User: The target is a thioesterase from a Deltaproteobacteria bacterium. The site combines a helical face, a neighbouring strand and nearby loops, and the binder is a nanobody.

Target sequence: MGIVHHANYLRFCENARIVWLETHDKSYPEWLAMGLHFAVTHAELDFRLPARFDDDLEITTWLEWVRGASLAMAYRIECQGVLLLTGRTEHASINGEGRVRRLPKEDRVRLRKLARPDSGRSLPDGR

Starting nanobody: QVQLVESGGGVVQAGGSLRLSCAASGSDFKAVEQAWYRQAPGNVRRLVAAIQSSDGKKNYEDSVRGRFTISRDNAENTVSLQMNSLKPEDTAIYYCNVEVYFPDTGRIYTSWGQGTQVTVSS

Predicted structure:
């Protein structure tokens, strides 16, 4: 139960990151067309309350920070308004050969304007 | 949020076929991923098949590869699982799961169907 259950949360977060990129930045295929994609380098989940496997979940995600060749995403997962867990993933920008590459300057500037540091880690957003 | 209605389960002889269907309804959502899971007695619920909305990529559990086919009909917001060459070990409750995005709120939700029993007799 636990191992399969935890993997589902990470998959939901990964999908949420893809949606976030598509709606606020570039889609994942657009990043790939530029020769870059994002590989997970760190992931953490902080479980606040137990969740049943079949709970209907609300997932909130945002960009926490961006650096020269990396970025971090943050997540909140709730059920019926109750916070179940918070999460965080860090990603390196890599090319098709797996080598770390700097993000283009234009993209770093754009992403920095979208970043919301610390807003979802220390307090609920109230909604 | 999104309401899911599953159909198509039942009892079938080994070697037979079934087609599961899951229709999603709700206002103004976009599917992110649509999936089928199954849960056999005494086991955890496990992914059987998934289809990504962005590129249509399909993923299958190894034990069903080549026998099951996931497909979707975006016009009717329906995901289906065609199950061929069924075996007794495919006996389980099958659950539809969707991950959806609501553009007007920016929120992402998951939703589960009620489950439909598939029983494969030898």
């Amino acid at each position: 139960m636990g191992i399969v259950h935890h993997a589902n949360y990470l998959r939901f977060c990964e999908n949420a990151r893809i949606v976030w990129l598509e709606t606020h930045d570039k889609s994942y295929p657009e990043w790939l067309a530029m020769g870059l994609h994002f590989a997970v380098t760190h992931a953490e989940l902080d479980f606040r309350l137990p969740a049943r496997f079949d709970d209907d979940l609300e997932i909130t995600t945002w960009l926490e920070w961006v650096r020269g060749a990396s970025l971090a995403m943050a997540y909140r997962i709730e059920c019926q308004g109750v916070l179940l867990l918070t999460g965080r993933t860090e990603h390196a920008s890599i090319n098709g050969e797996g080598r770390v590459r700097r993000l283009p300057k234009e993209d770093r500037v754009r992403l920095r304007k979208l970043a919301r540091p610390d807003s979802g880690r220390s307090l609920p957003d109230g909604r | 949020q999104v309401q899911l209605v599953e159909s198509g389960g039942g009892v079938v002889q080994a070697g037979g076929s079934l087609r599961l269907s899951c229709a999603a309804s709700g206002s103004d959502f976009k599917a992110v991923e649509q999936a089928w899971y199954r849960q056999a007695p005494g086991n955890v619920r496990r992914l059987v098949a998934a289809i990504q909305s962005s590129d249509g990529k399909k993923n299958y559990e190894d034990s069903v590869r080549g026998r099951f086919t996931i497909s979707r009909d975006n016009a009717e917001n329906t995901v289906s699982l065609q199950m061929n060459s069924l075996k007794p070990e495919d006996t389980a409750i099958y659950y539809c799961n969707v991950e959806v995005y609501f553009p007007d709120t920016g929120r992402i939700y998951t939703s589960w169907g009620q489950g439909t029993q598939v029983t494969v007799s030898s």

How do they meet?

Reply: Every structure and binding change here is a computational prediction, not an observation. Numbering is sequential along each chain and follows no antibody scheme.

The binder's CDR3 runs along the target strand, with Ile108 and Thr110 making backbone hydrogen bonds to target Ile59 and Leu57. Binder Val32, Glu33, Glu99 and Tyr101 meet the helical face, which carries target Arg11, Phe12, Asn15 and Val19. The binder's framework reaches target Phe53 in a loop.

User: Each round makes a swap in the running best, initially this nanobody. Suppose Thr110Val is present. Does it become a poorer binder?

Reply: No, it is predicted to be a far better one, and it becomes the running best. Threonine touches target Phe12 and hydrogen-bonds through its hydroxyl to the backbone of target Leu57. Valine gives up that hydroxyl, keeps the backbone pairing and rests against both Phe12 and Leu57. The side chains have similar shapes, so this spot probably prefers a fully nonpolar one.

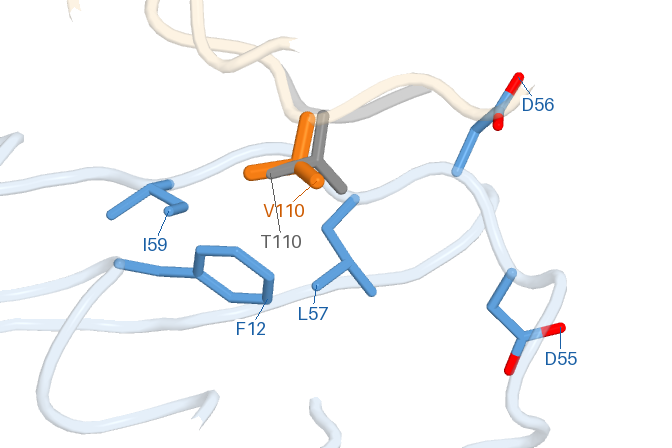
Thr110Val, with the old side chain in gray, the new one in orange and target residues, including Phe12 and Leu57, in blue. Here and below, any dashes link polar atoms that lie close in one sampled model; some don't hold up in repeat predictions, and the text doesn't count them.

User: Does the Tyr109Phe variant lose affinity for the target?

Reply: No, it gains predicted affinity and becomes the running best. Either ring at this CDR3 position lies against target Glu58, so the hydroxyl seems dispensable. Elsewhere, binder Glu33 settles against target Asn15, and binder Glu99 gains a hydrogen bond to the backbone of target Ala16. The local contact alone does not explain the gain.

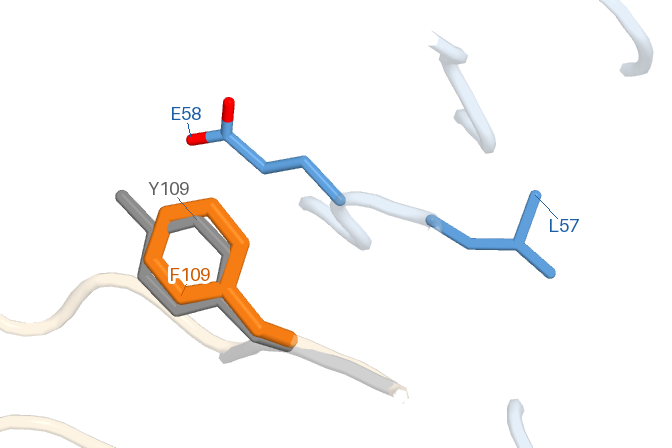
Tyr109Phe beside target Leu57 and Glu58.

User: Does Glu99Asp help or hurt?

Reply: It hurts predicted binding badly, so glutamate stays. From CDR3, glutamate touches target Phe12 and Asn15 and hydrogen-bonds to Asn15 and the Ala16 backbone. Aspartate retains only the Asn15 contacts. It has the same charge but is one carbon shorter, which suggests that reach matters.

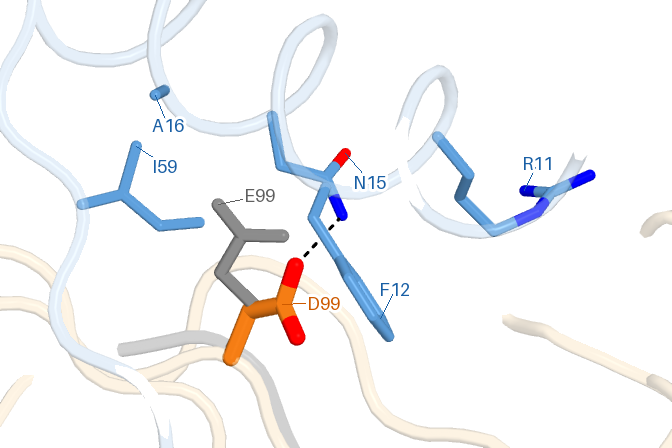
Glu99Asp with target Phe12, Asn15 and Ala16.

User: Claim: the Gln52Thr variant and the running best bind about equally. True or false?

Reply: True, according to the prediction, and the running best stands. Binder Gln52 in CDR2 hydrogen-bonds to target Asn15, whereas the shorter threonine makes no lasting contact. That bond apparently contributes little.

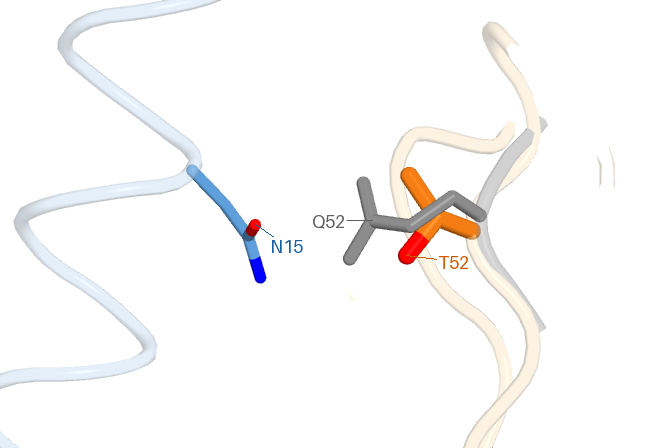
Gln52Thr near target Asn15.

User: How would you describe the impact of Tyr101Ala on binding?

Reply: Negative, the model predicts, so tyrosine stays. Its ring, in CDR3, covers target Val19 and Thr23, while alanine only grazes Val19. Binder Glu99 also loses its bond to target Ala16. A new salt bridge from binder Lys30 to target Glu22 apparently cannot compensate.

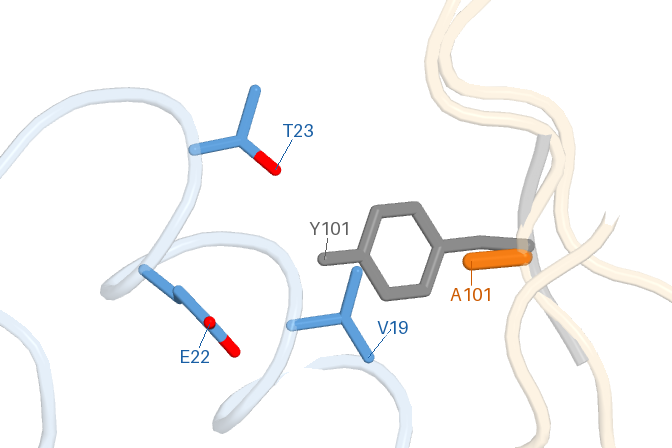
Tyr101Ala with target Val19, Glu22 and Thr23.

User: Before I put Val32Arg on the order sheet, does it hurt binding?

Reply: No, it is predicted to be essentially neutral, and valine stays. This CDR1 valine touches target Asn15 and Val19. Arginine keeps only Val19, and binder Gln52 loses its bond to Asn15. Arginine's hydrocarbon stem may stand in for valine.

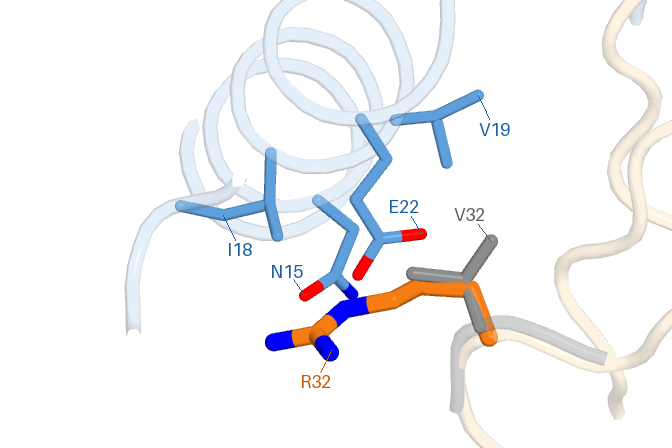
Val32Arg with target Asn15, Ile18, Val19 and Glu22.

User: Suppose Ile108Trp is present. Is this a poorer binder?

Reply: Yes, a far poorer one in the model, so the swap is dropped. Like isoleucine, tryptophan touches target Ala16, Val19 and Ile59 and pairs with the Ile59 backbone. However, binder Val32 loses contact with target Asn15, and binder Glu99 loses its bond to Ala16. The bulky ring may disturb its neighbours where target helix and strand meet.

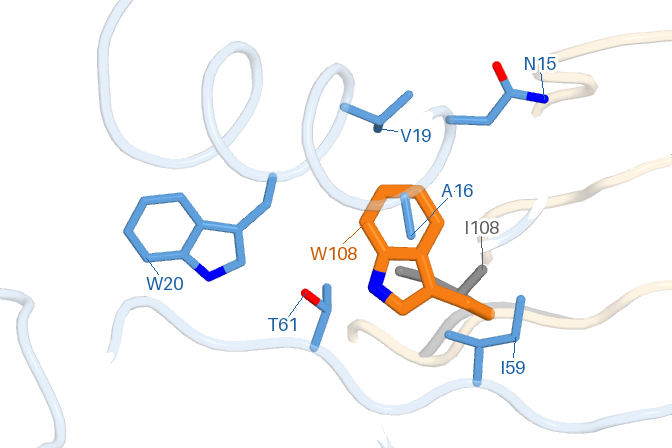
Ile108Trp among target Ala16, Val19, Trp20 and Ile59.

User: Does the Phe109Ile variant lose affinity?

Reply: No, its computed affinity rises, making it the running best. Phenylalanine touches target Glu58, while isoleucine also reaches target Asp56. Binder Val110 gains contact with target Ile59, although binder Glu99 loses its bond to target Ala16. Isoleucine branches at the beta carbon, next to the backbone, a shape that favors strands and may steady this pairing.

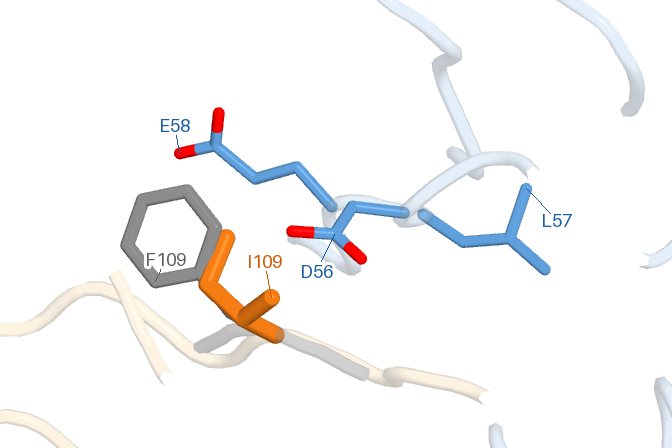
Phe109Ile alongside target Asp56, Leu57 and Glu58.

User: Does Ile108Leu help or hurt?

Reply: It hurts greatly in the prediction, and isoleucine stays. Leucine keeps the backbone pairing and the contact with target Ala16, but trades packing against target Val19 and Ile59 for Asn15. Binder Val32 again loses Asn15. Since leucine and isoleucine are the same size, the position of the branch is the likely cause.

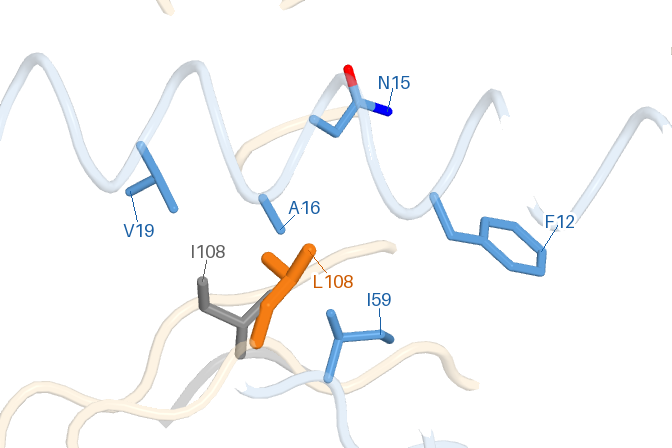
Ile108Leu with target Asn15, Ala16, Val19 and Ile59.

User: Claim: the Tyr101Trp variant and the running best bind about equally. True or false?

Reply: True, their modelled binding is similar, and tyrosine stays. Both rings cover target Val19 and Thr23, although with tryptophan binder Val110 loses contact with target Ile59. Either aromatic seems broad enough for this patch of helix.

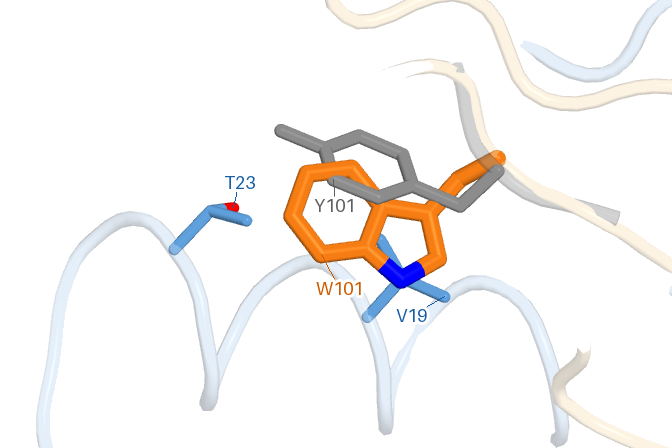
Tyr101Trp beside target Val19 and Thr23.

User: How would you describe the impact of Gln52Met?

Reply: Negligible, by prediction, so it is not carried forward. Methionine only brushes target Asn15, where glutamine makes a hydrogen bond, and binder Trp112 loses its packing against target Phe53. As in the threonine round, the bond to Asn15 looks optional.

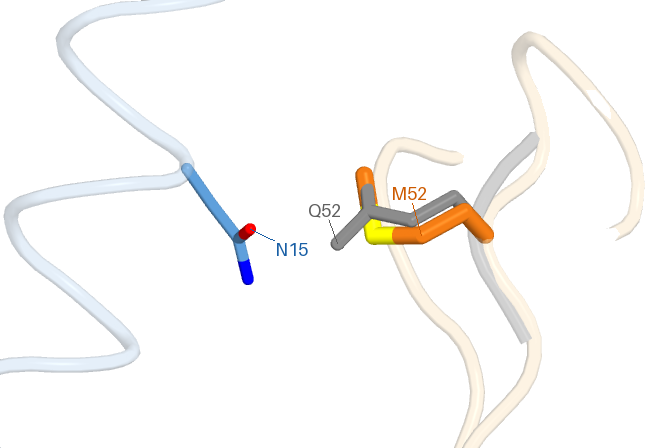
Gln52Met near target Asn15.

User: Before I order Ile108Val, tell me: does it hurt binding?

Reply: No, the expected effect is essentially neutral, and isoleucine stays. Valine loses target Ala16 but keeps target Val19, Ile59 and the backbone pairing. Binder Glu99 regains its bond to Ala16, while binder Val110 loses Ile59. Valine shares isoleucine's beta branch, which leucine and tryptophan lack, so that shape probably matters here.

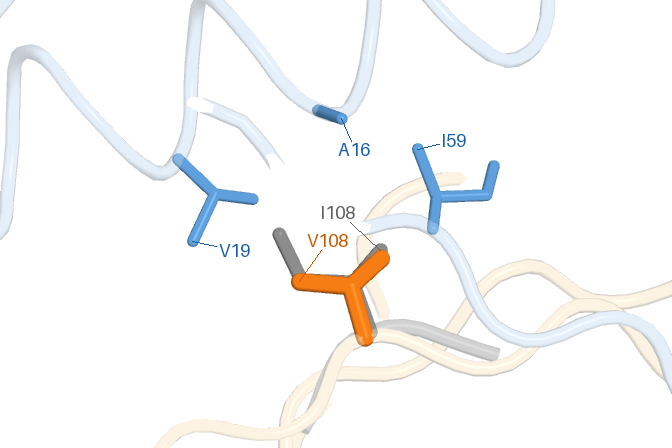
Ile108Val with target Ala16, Val19 and Ile59.

User: Suppose the nanobody carries Tyr101Gly. Does it bind more poorly?

Reply: Yes, far more poorly in the model, and the swap is dropped. Glycine scarcely reaches target Val19 and misses Thr23, and binder Gln52 loses its bond to target Asn15. As with alanine, a salt bridge from binder Lys30 to target Glu22 brings no rescue. Besides removing the ring, glycine may loosen CDR3.

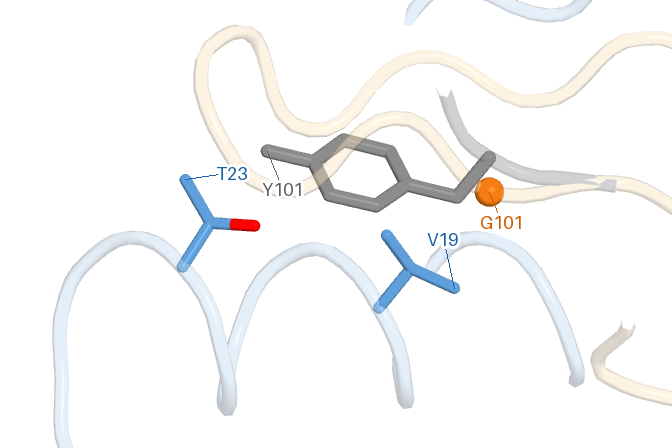
Tyr101Gly beside target Val19 and Thr23.

User: Does the Lys58Thr variant lose affinity?

Reply: No, predicted affinity is preserved, and the running best is unchanged. Neither residue at this binder CDR2 position keeps a contact with the target, which probably explains the indifference.

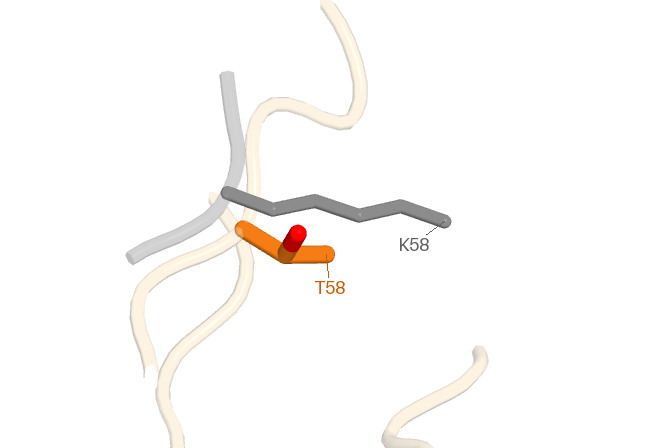
Lys58Thr, with no target residue near enough to be drawn.

User: Does Val32Gly help or hurt?

Reply: It hurts computed binding severely, so valine stays. Glycine loses valine's contacts with target Asn15 and Val19. Binder Glu99 also loses its contact with target Phe12 and its hydrogen bond to Asn15, though it regains the bond to target Ala16. A side chain here may both cover the helix and support Glu99.

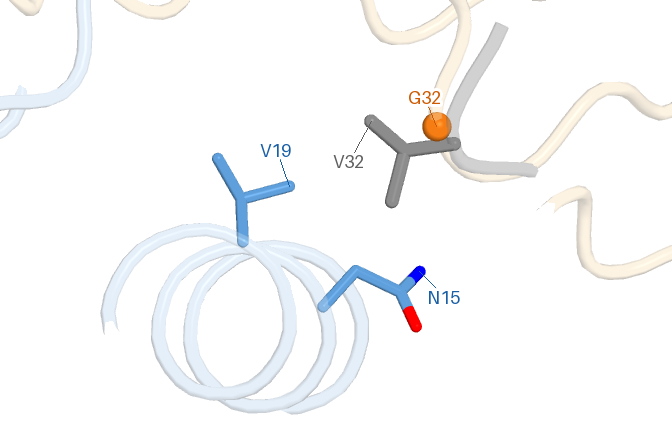
Val32Gly with target Asn15 and Val19.

User: Claim: the Val110Gly variant and the running best bind about equally. True or false?

Reply: False; the variant is predicted to bind far worse and is dropped. Glycine keeps the backbone hydrogen bond to target Leu57 but loses valine's packing against target Phe12 and Ile59. Backbone pairing alone seems insufficient, and glycine's flexibility may add to the cost.

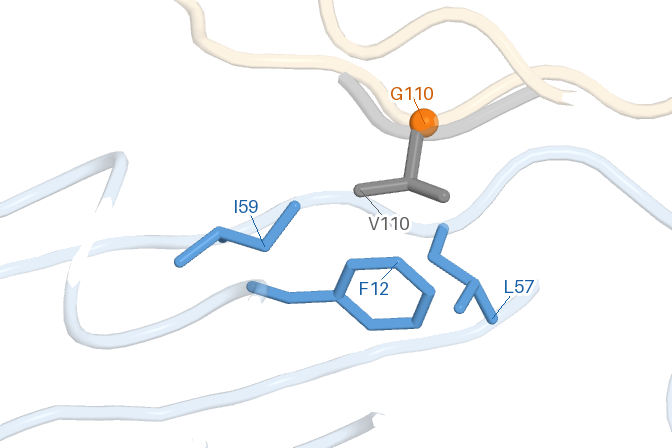
Val110Gly with target Phe12, Leu57 and Ile59.

User: How would you describe the impact of Val32Leu?

Reply: Most likely negligible, going by the prediction, so valine stays. Leucine keeps the contacts with target Asn15 and Val19. Binder Lys30 gains a salt bridge to target Glu22, while binder Glu33 and Val44 lose target Asn15 and His5, respectively. This position seems to accept various side chains that reach Val19.

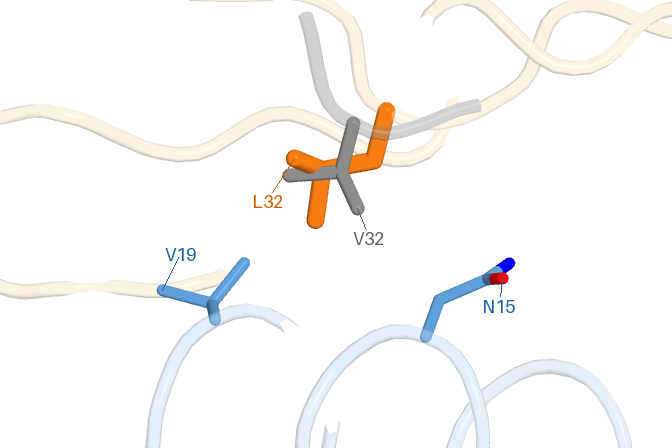
Val32Leu with target Asn15 and Val19.

User: Which design comes out best overall?

Reply: The nanobody with Thr110Val + Tyr109Ile, the latter reached by way of phenylalanine. It is predicted to bind far better than the start, and its interface is modelled with confidence.

Final sequence: QVQLVESGGGVVQAGGSLRLSCAASGSDFKAVEQAWYRQAPGNVRRLVAAIQSSDGKKNYEDSVRGRFTISRDNAENTVSLQMNSLKPEDTAIYYCNVEVYFPDTGRIIVSWGQGTQVTVSS

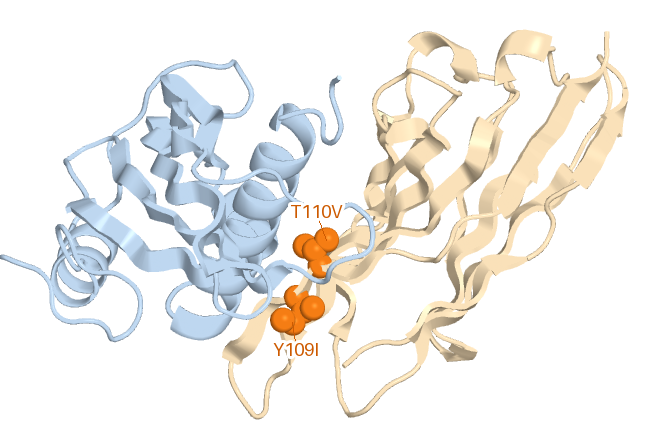
The whole final complex, with the target in pale blue, the binder in pale orange and the side chains from Thr110Val + Tyr109Ile as orange spheres.

User: What does this target want from a binder?

Reply: The predictions favor a CDR3 that pairs with the target strand and carries nonpolar, beta-branched side chains. That means isoleucine or valine at binder position 108 against target Val19 and Ile59, isoleucine at 109 along target Asp56 and Glu58, and valine at 110 against target Phe12 and Ile59.

On the helical face, they favor glutamate at binder position 99 to reach target Phe12 and Asn15, tyrosine or tryptophan at 101 over target Val19 and Thr23, and a side chain at 32 that reaches Val19, whether valine, leucine or arginine. Binder positions 52 and 58 tolerate the swaps tried. Binder Glu33 forms a salt bridge with target Arg11 and the framework covers target Phe53, but no round tests these directly.

The predictions argue against glycine at binder positions 32, 101 or 110, alanine at 101, the shorter aspartate at 99, and leucine or tryptophan at 108.